The target is the large ribosomal subunit protein uL10m (mRpL10) of Drosophila melanogaster.

Target sequence: RGKINIQRPKAPHYERARVVAVTQPKYPELPKAKSCFKTRAERTQQQQENPYNEIIAREVRNWLDHSRLVAFFHLSSITADDIFRVRVQLHKQNLHLKSYGSKIIEQAVKNTRYEAIVPLFHSNHCIVFSPDPEKTAALLRIVRRVPQMVLLGGIVEETMLSRNQLVAYAQMPGLHAVQAQLVQTLSQAPGHLIQQLQAHQNSFVQVLDVHAKNQMNEETPKST

Starting antibody Fv, numbered sequentially along each chain: VH: QVELVQSGAEVKKPGESLKISCKGSGYSFTDYWIGWVRQAPGKGLEWMGQIYPGDSDTRYSPSFQGQVTISADKSISTAYLQWSSLKASDTAMYYCATGFYYWGEFDYWGQGTLVTVSS VL: DIALTQPASVSGSPGQSITISCTGTSSDVGGYNYVSWYQQHPGKAPKLMIYDVSNRPSGVSNRFSGSKSGNTASLTISGLQAEDEADYYCSSYDSYSTPYVFGGGTKLTVL

Modelled complex:
């Protein structure tokens, strides 16, 4: 019984979902255009509505439904080795780093209260899911050492939180030292990254000054 | 304006109990950690511990764990530092402090409470 | 022993620049950007001069600057003035359960 991934949120997750997506689909046919001529953008958009995208969107919905903590990040250029190390550290804390296309996320949150998150995903991004909202502090501690991941905001206990609110949440009882390090790094970063983030998260870089030390010293907080 | 006002100086004998206070005003008392810092005469600063008044989450320095009790009464925006049995070595200046730069750096300090413990 | 190491004293003449060091370990000063500096005049409560390694609170002179390299943080005071004569303490985040550690303090004398 595929148990290895079961201690994580049960996303049916075991990424097999993956698997199923690969093995089951008949490759969706390109929808026939109804208009006499279509731009490249229109054709691409129609292709993205194929059934394979819906399967992946259901996976995203499943993660959202089973995760009491969801965090959204802008992802700048990062080596495969560095992102792998980050994923391993996150996994130790029951934090699951995922990336999905913006159209798939849009489909996943369509007709839900989470539709407001869609603008966060028109740039390079990643998402962290966890069933444990108490792990917010550990998440921010780990990411503080990764300047390529910039916190945009999140969802805790089905409540959407801005970056500032999520950071404040992580400071609450049992946790302090959030983001001073990250805010300092981001506040001193080259301006264009900050400007892109400001398109959706005004000023929010300034408040991501989280301290990486919390991430290191709380790597074994006891989850019960 | 943000202000931390501590209780007045104390002169005590060894073995007596003592509870000193730190009242915060001009800010949301429950939203920030408030800490206690000891400074023995002629010595440096020592962090004793801190409390988050919103839920009473309390942290102690290992050097002071079990030696003092830190508490807060959020209804009157006051934090406390308490000894059940004072020792002569507890003679020191005690400061409370809080801060609003993300994640609790101590930007605001009380005026200090001098505790003298002598026979 | 988690105390941060500072020189016991430093001195300088008016107008000069001086630097006070604060050395910790890779688990505190080296591991985080949560280094602060405090100034304490005799008989007064400490005053925050620098937080997060290099940031000045509102109202602190730009003569005060901070930096960090490896496990050592530094406070630099340029244009030294008589009023800068005081004790200076660094602090750093250490762990969730013991979030603050102070340095032993440095007495600055203005000659």
């Amino acid at each position: 019984r595929g148990k290895i991934n079961i201690q994580r949120p049960k996303a049916p997750h075991y990424e097999r979902a993956r698997v199923v997506a690969v093995t089951q689909p008949k490759y969706p046919e390109l929808p026939k255009a109804k208009s006499c001529f279509k731009t490249r953008a229109e054709r691409t958009q129609q292709q993205q509505e194929n059934p394979y995208n819906e399967i992946i969107a259901r996976e995203v919905r499943n993660w959202l439904d089973h995760s009491r903590l969801v965090a959204f990040f802008h992802l700048s250029s990062i080596t495969a080795d560095d992102i792998f190390r980050v994923r391993v550290q996150l996994h130790k804390q029951n934090l699951h780093l995922k990336s999905y296309g913006s159209k798939i996320i849009e489909q996943a949150v369509k007709n839900t209260r989470y539709e407001a998150i869609v603008p966060l995903f028109h740039s390079n991004h990643c998402i962290v899911f966890s069933p444990d909202p108490e792990k917010t502090a550990a998440l921010l501690r780990i990411v503080r050492r990764v300047p390529q991941m910039v916190l945009l905001g999140g969802i805790v206990e089905e409540t959407m939180l801005s970056r500032n609110q999520l950071v404040a949440y992580a400071q609450m009882p049992g946790l302090h030292a959030v983001q001073a390090q990250l805010v300092q790094t981001l506040s001193q970063a080259p301006g264009h990254l900050i400007q892109q983030l400001q398109a959706h998260q005004n000023s929010f870089v300034q408040v991501l000054d989280v301290h990486a030390k919390n991430q290191m010293n709380e790597e074994t907080p006891k989850s019960t | 304006q943000v202000e931390l006002v501590q209780s007045g100086a104390e002169v005590k004998k060894p073995g007596e109990s003592l509870k000193i206070s730190c009242k915060g005003s001009g800010y949301s008392f429950t939203d920030y950690w408030i800490g206690w810092v000891r400074q023995a005469p002629g010595k440096g600063l020592e962090w004793m511990g801190q409390i988050y008044p919103g839920d009473s989450d309390t942290r102690y320095s290992p050097s002071f764990q079990g030696q003092v009790t830190i508490s807060a009464d959020k209804s009157i925006s006051t934090a406390y530092l308490q000894w059940s049995s004072l020792k002569a070595s507890d003679t020191a200046m005690y400061y409370c402090a809080t801060g609003f730069y993300y994640w609790g750096e101590f930007d605001y300090w009380g005026q200090g409470t001098l505790v003298t413990v002598s026979s | 022993d988690i105390a941060l190491t500072q020189p016991a004293s430093v001195s300088g003449s008016p107008g000069q620049s001086i630097t006070i060091s604060c050395t910790g370990t890779s688990s505190d000063v080296g591991g985080y950007n949560y280094v602060s500096w405090y100034q304490q005049h005799p008989g007064k409560a400490p005053k925050l001069m620098i937080y997060d390694v290099s940031n000045r609170p509102s109202g602190v002179s730009n003569r005060f600057s901070g930096s960090k390299s490896g496990n050592t943080a530094s406070l630099t005071i340029s244009g030294l003035q008589a009023e800068d004569e005081a004790d200076y303490y660094c602090s750093s985040y250490d762990s969730y359960s013991t979030p603050y550690v102070f340095g032993g303090g440095t007495k600055l004398t203005v000659l």

All structures and shifts in binding described here are computed predictions, and none has been checked by measurement.

Problem: The first design combines VH S56Y in CDR-H2 with VH G99S in CDR-H3. The starting antibody, our initial template, has no reliable placement on the target, so the contacts of Ser56 and Gly99 are unknown. In which direction does the pair push binding?

Solution: Nowhere; predicted binding stays about where it was. The antibody still has no dependable binding position, and neither change is kept.

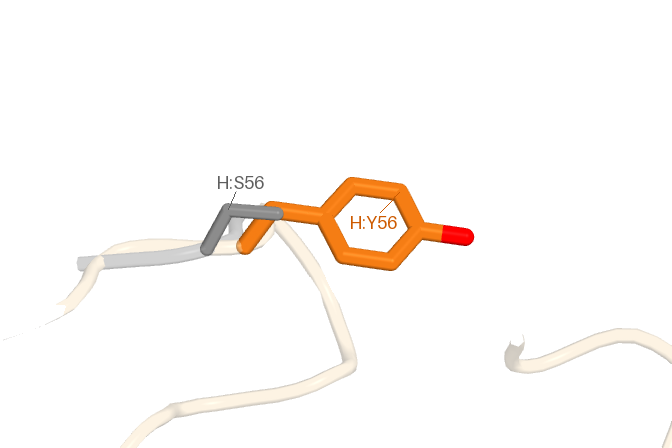
VH S56Y is shown with no target residue close enough to draw, in the colours used for all close-ups: old side chain gray, new one orange and any target residues blue. Each close-up shows one of several predicted models, with close polar atoms joined by dashes; only those that persist from model to model count as bonds in the text.

Problem: VH G99S now comes with VL S95T, which adds a methyl group in CDR-L3. Neither old residue has contacts we can trust. For binding, is this design an upgrade or a downgrade?

Solution: A large predicted upgrade, and it becomes the template. The antibody now settles on the target, although neither VH Ser99 nor VL Thr95 holds a contact with it. Both restrict the backbone more than the residues they replace, so they may help shape the loops. Neither is tested alone here, so the credit belongs to the pair.

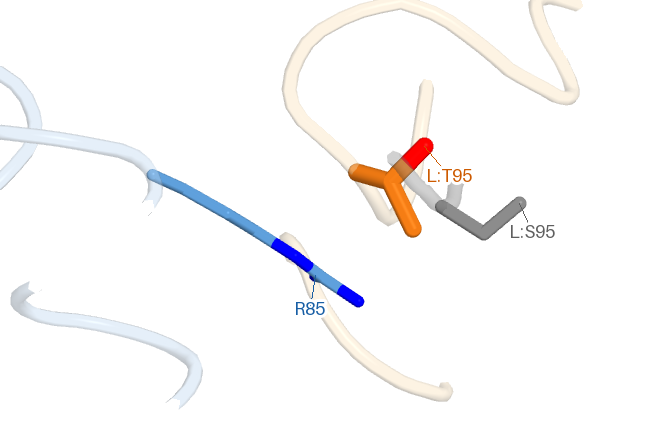
VL S95T is shown with target Arg85.

Problem: VL D94T removes a negative charge from CDR-L3, where Asp94 has no consistent contact with the target. Might this design be expected to bind more poorly?

Solution: No; predicted binding is similar, and the template stays. The antibody docks differently, but Thr94 also finds no lasting partner, which suggests the charge here matters little.

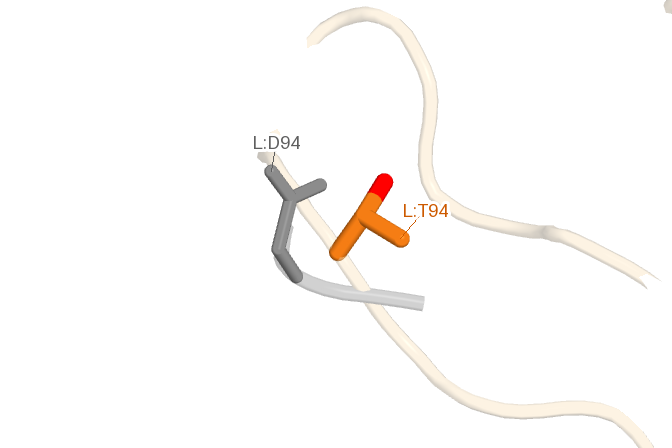
VL D94T is shown with no target residue near enough to draw.

Problem: VH Y101L in CDR-H3 is paired with VL S36H in CDR-L1. VH Tyr101 rests against target Arg141 and Arg144, and its backbone hydrogen-bonds to the latter. VL Ser36 makes no regular contact. How should this design rank against the template?

Solution: Far below it in predicted binding, so both changes are dropped. No convincing complex remains to inspect. Losing the aromatic ring beside the arginines could hurt, as could fitting in a bulkier histidine, but this design cannot separate the two.

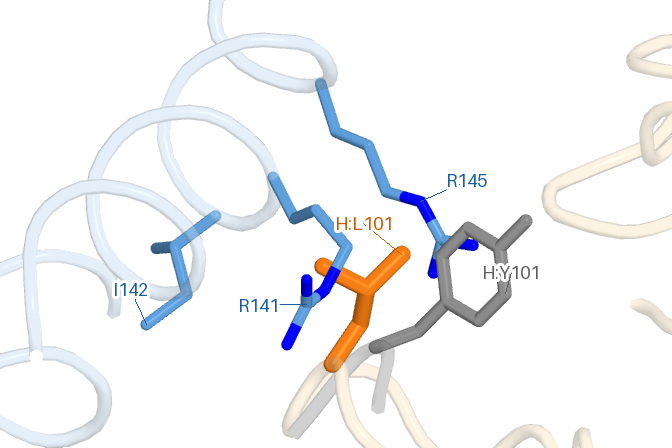
VH Y101L is shown with target Arg141, Ile142 and Arg145.

Problem: VH T98R puts a long, positive side chain at the base of CDR-H3, where Thr98 does not engage the target. What's the likely effect?

Solution: A predicted gain in binding, and VH Arg98 joins the template. It has no stable target contact either, but the antibody shifts. VH Tyr32 gains a hydrogen bond to target Arg141, and VH Phe100 settles against target Ala138 and Arg141. In exchange, the VH Tyr101 backbone loses its bond to target Arg144, VH Trp33 loses one to target Gln89, and VH Tyr102 leaves target Gln93. The arginine probably works indirectly, by changing how the loop sits.

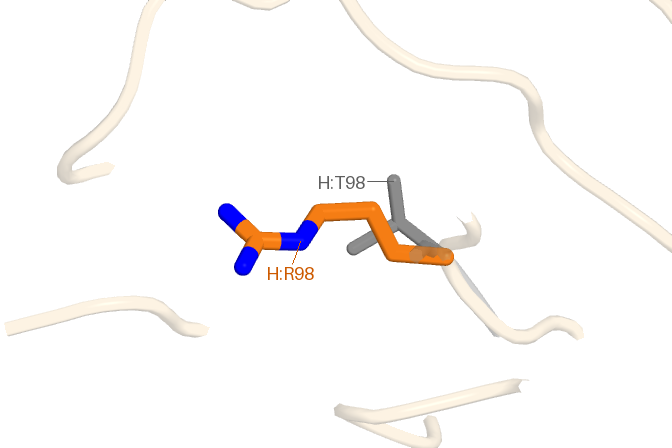
VH T98R is shown with no target residue within drawing range.

Problem: This design combines two reversions, VH R98T and VL T95S, with VH G104S in CDR-H3. VH Gly104 grazes target Arg145, while the other two residues lack steady contacts. How does it bind compared with the template?

Solution: Much more weakly, by prediction, and it is discarded. The antibody loses its defined placement. Serine may crowd a spot suited to glycine, or the reversions may remove support from the loops.

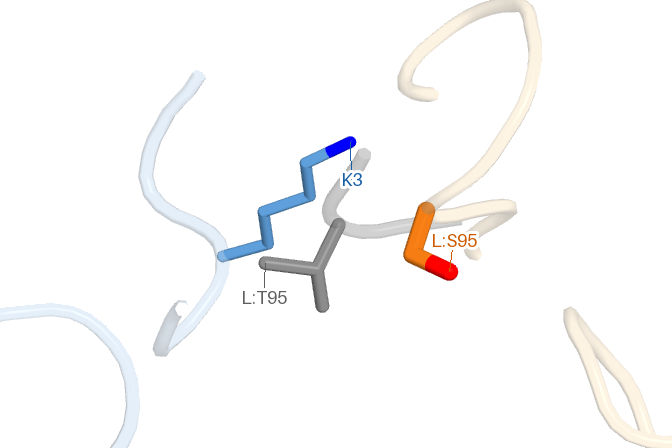
VL T95S is shown with target Lys3.

Problem: VH W103Y shrinks a CDR-H3 ring that lies against target Arg85. VL D52Q neutralizes a CDR-L2 aspartate that forms salt bridges with target Arg144 and Arg145. In which direction do these changes push binding?

Solution: Sharply downward in the prediction, so the template stands. No credible docking survives. Glutamine cannot balance an arginine's charge, and tyrosine offers less surface than tryptophan, so either loss or both could be responsible.

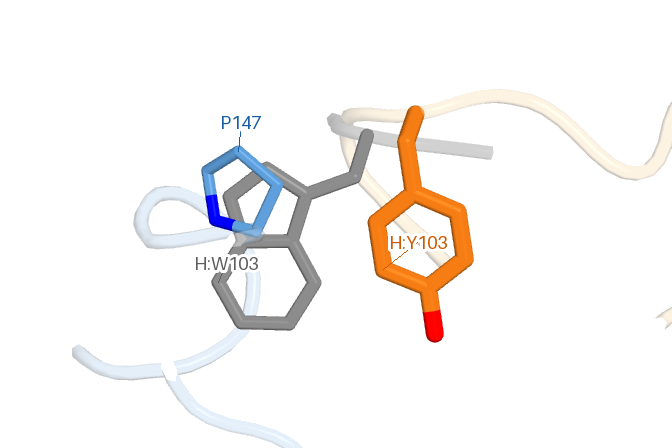
VH W103Y is shown with target Pro147.

Problem: VH R98T and VL T95S, both at positions without lasting target contacts, now accompany VH Y101M. In this template, VH Tyr101 leans on target Arg141 and Arg145, and hydrogen-bonds to target Arg144 and the backbone of Arg141. Is the design an upgrade or a downgrade?

Solution: A large predicted downgrade, with no trustworthy complex, and it is set aside. Methionine lacks tyrosine's ring and hydroxyl. However, both designs carrying this pair of reversions fare badly, so methionine need not be the cause.

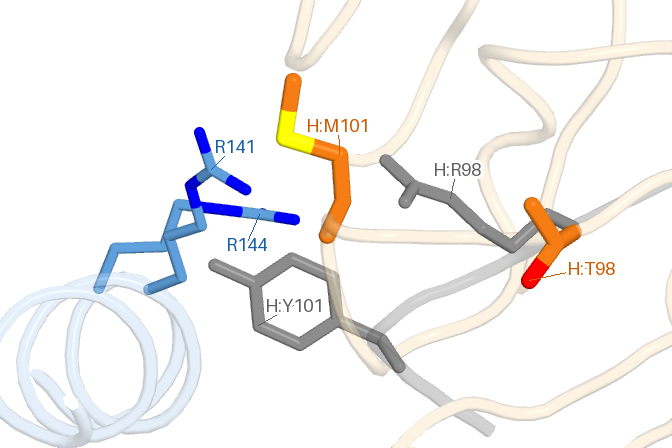
VH Y101M and VH R98T are shown with target Arg141 and Arg144.

Problem: VL T98D adds a negative charge to CDR-L3, at a threonine with no regular partner on the target. Might poorer binding be expected?

Solution: No; computed binding is about the same, and the template is unchanged. VL Asp98 finds no partner either. As the antibody shifts, target Arg141 trades a hydrogen bond with VH Tyr32 for a salt bridge with VH Glu105, which may be a roughly even exchange.

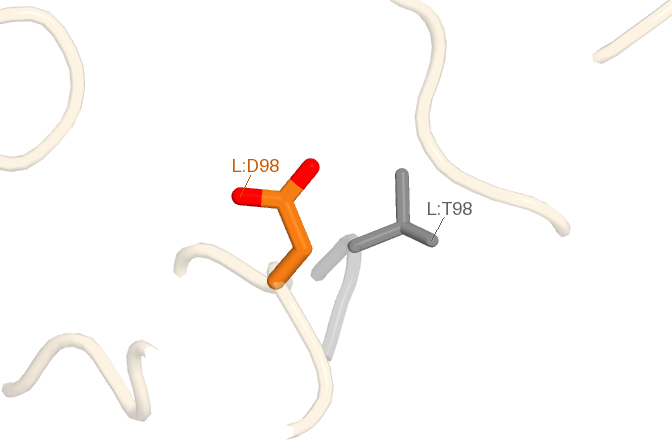
VL T98D is shown with no target residue close enough to include.

Problem: VL T95S is now made alone, trimming a methyl group from a residue with no persistent target contact. Where should this design rank against the template?

Solution: Level with it in predicted binding, so VL Thr95 stays. The Ser95 backbone hydrogen-bonds to target Arg85. With a shift in position, VH Trp33 bonds to target Gln89, VH Tyr102 bonds to target Arg85, and VH Trp103 meets target Arg145. Perhaps offsetting this, VH Asp31 loses its links to target Gln93 and Lys135.

VL Ser95 is thus tolerated alongside VH Arg98, whereas every design pairing it with VH Thr98 lacks a clear placement. VH Arg98 and VL Thr95 may be alternative ways to steady the binding site.

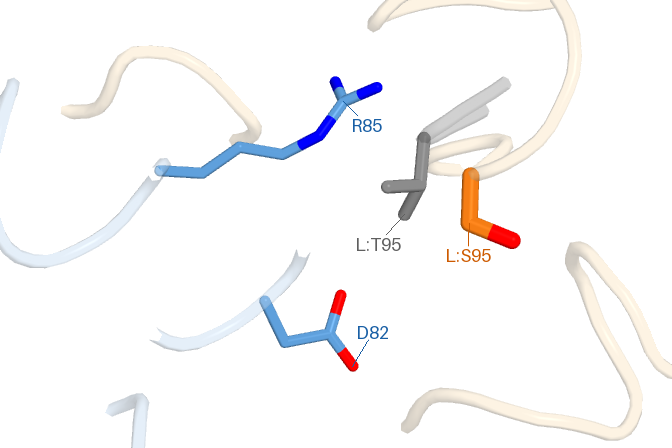
VL T95S is shown with target Asp82 and Arg85.

Problem: VH Y101L is combined with VL D94T and VL T98D. VH Tyr101 engages target Arg141, Arg144 and Arg145 through packing and hydrogen bonds, while neither VL residue holds a contact. What's the likely effect?

Solution: A large predicted gain, and all three changes enter the template. The antibody shifts, and VH Leu101 nestles against target Gln89, Ile142 and Arg145. The new VL residues still have no steady partners. VH Trp33 gains a hydrogen bond to target Gln89, and VL Tyr51 meets target Arg145. VH Asp31 lets go of target Gln93 and Lys135, and VH Phe100 leaves target Ala138.

Leucine plausibly suits the nonpolar surface of isoleucine and the carbon stems of its neighbours. Yet it also appears in an earlier design that fares badly, and each VL change is neutral when tried alone. The gain belongs to the combination on this template.

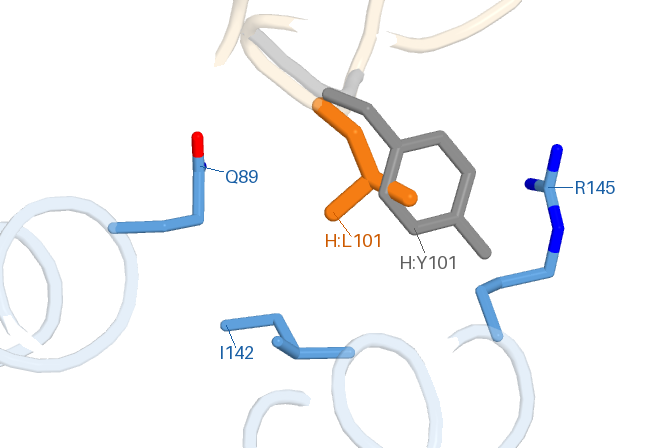
VH Y101L is shown with target Gln89, Ile142 and Arg145.

Problem: VL S36H is tried alone, replacing a small CDR-L1 residue that has no consistent target contact. How does this design bind compared with the template?

Solution: About as well, by prediction, and it is not kept. VL His36 only brushes target Arg145. VH Tyr102 gains packing against target Arg85, while VH Tyr32 loses it at target Arg141 and VL Tyr96 at target Phe84 and Arg85. Since VL His36 and VH Leu101 coexist here, their earlier poor showing seems to depend on the surrounding sequence.

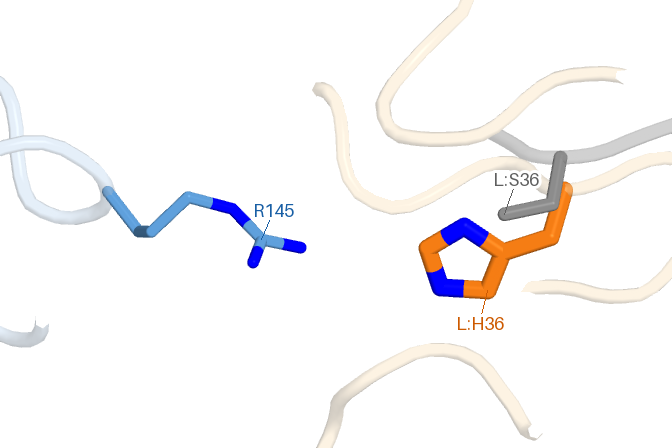
VL S36H is shown with target Arg145.

Problem: VL S36H is now joined by VH Q50I, a polar-to-nonpolar change in CDR-H2. Neither old residue keeps contact with the target. In which direction does the pair push binding?

Solution: Neither way in the prediction, and the template holds. VL His36 again skims target Arg145. VH Gln1 picks up backbone hydrogen bonds with target Lys222 and Ser223, near the chain's end. Meanwhile, VH Tyr32 and Trp103 lose packing on target Arg141 and Val86 respectively, and VH Tyr102 loses its backbone bond to target Gln89. Chain ends are often mobile, so the new bonds may be worth little.

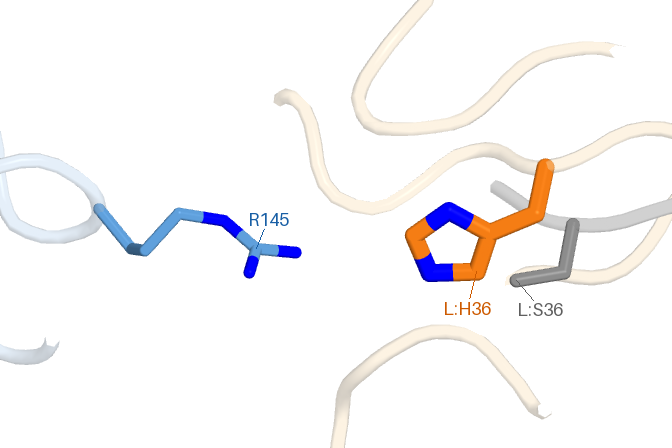
VL S36H is shown beside target Arg145.

Problem: VL T94A strips a hydroxyl and a methyl group from a CDR-L3 residue with no stable target contact. Is it an upgrade or a downgrade?

Solution: Neither; it is a predicted sideways move, and VL Thr94 stays. Ala94 holds no contact, although VL Tyr96 and Ser97 now reach target Val19 and Glu15 respectively. Both single changes at this position are neutral, suggesting that it tolerates varied small side chains.

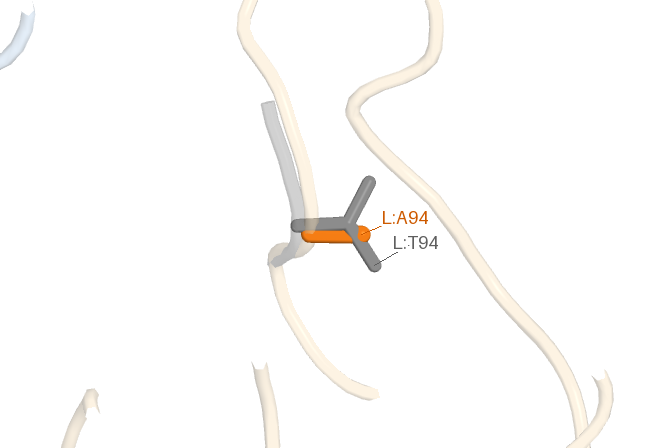
VL T94A is shown with no target residue near enough to appear.

Problem: VH D55W replaces a CDR-H2 aspartate that forms a salt bridge with target Lys92. VH F100D replaces a CDR-H3 phenylalanine whose ring lies against target Arg141 and Ile142 and whose backbone bonds to target Gln89. Might this design be expected to bind more poorly?

Solution: Yes, far poorer binding is expected, and both changes are rejected. The antibody no longer docks reliably. Tryptophan cannot pair with the lysine's charge, and aspartate is a poor match for isoleucine even with an arginine nearby. Either mismatch could explain the loss.

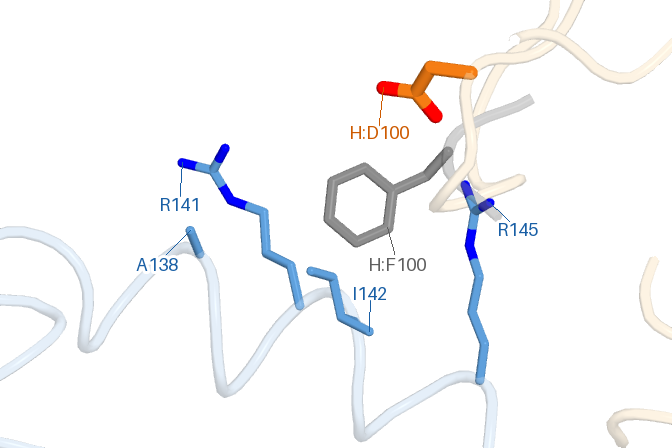
VH F100D is shown with target Ala138, Arg141, Ile142 and Arg145.

The best design overall carries VH T98R, G99S and Y101L with VL D94T, S95T and T98D. Its interface is modelled with confidence, and it is predicted to bind far better than the starting antibody.

Final sequence: VH: QVELVQSGAEVKKPGESLKISCKGSGYSFTDYWIGWVRQAPGKGLEWMGQIYPGDSDTRYSPSFQGQVTISADKSISTAYLQWSSLKASDTAMYYCARSFLYWGEFDYWGQGTLVTVSS VL: DIALTQPASVSGSPGQSITISCTGTSSDVGGYNYVSWYQQHPGKAPKLMIYDVSNRPSGVSNRFSGSKSGNTASLTISGLQAEDEADYYCSSYTTYSDPYVFGGGTKLTVL

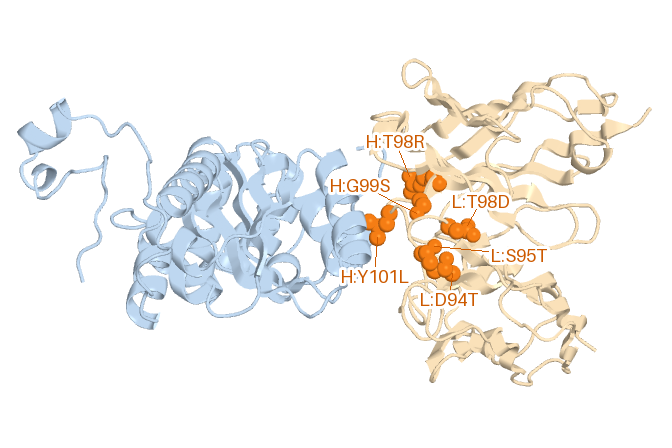
The whole final complex is shown with the target pale blue, the binder pale orange and the side chains that differ from the start as orange spheres.

On this largely helical, arginine-rich site, the predictions favor a CDR-H3 with a nonpolar and aromatic centre. VH Phe100 and Leu101 cover target Ile142 and the flanking Arg141 and Arg145, while VH Trp103 spans target Arg85, Val86 and Gln89. That glutamine also hydrogen-bonds with VH Trp33 and the backbones of VH Phe100 and Tyr102.

Around the centre, they favor acids facing positive charges: VH Asp55 and Asp57 at target Lys92, and VH Glu105 and VL Asp52 at target Arg145. Tyrosines, which can both pack and hydrogen-bond, complete the rim. VH Tyr32 meets target Arg141, and VH Tyr52 meets target Lys92 and Gln93. VL Tyr32 engages target Asp82, VL Tyr34 and Tyr51 engage target Arg145, and VL Tyr93 and Tyr96 lie over target Arg85.

The predictions also favor keeping VH Arg98 and the pairing of VH Ser99 with VL Thr95, which appear to help indirectly. They argue against reverting VH Arg98 and VL Thr95 together, and against giving up a salt bridge and a large CDR-H3 ring in the same step. Extra contacts at the fringe bring no predicted benefit here, and a residue such as VH Leu101 is best judged in the sequence that will carry it.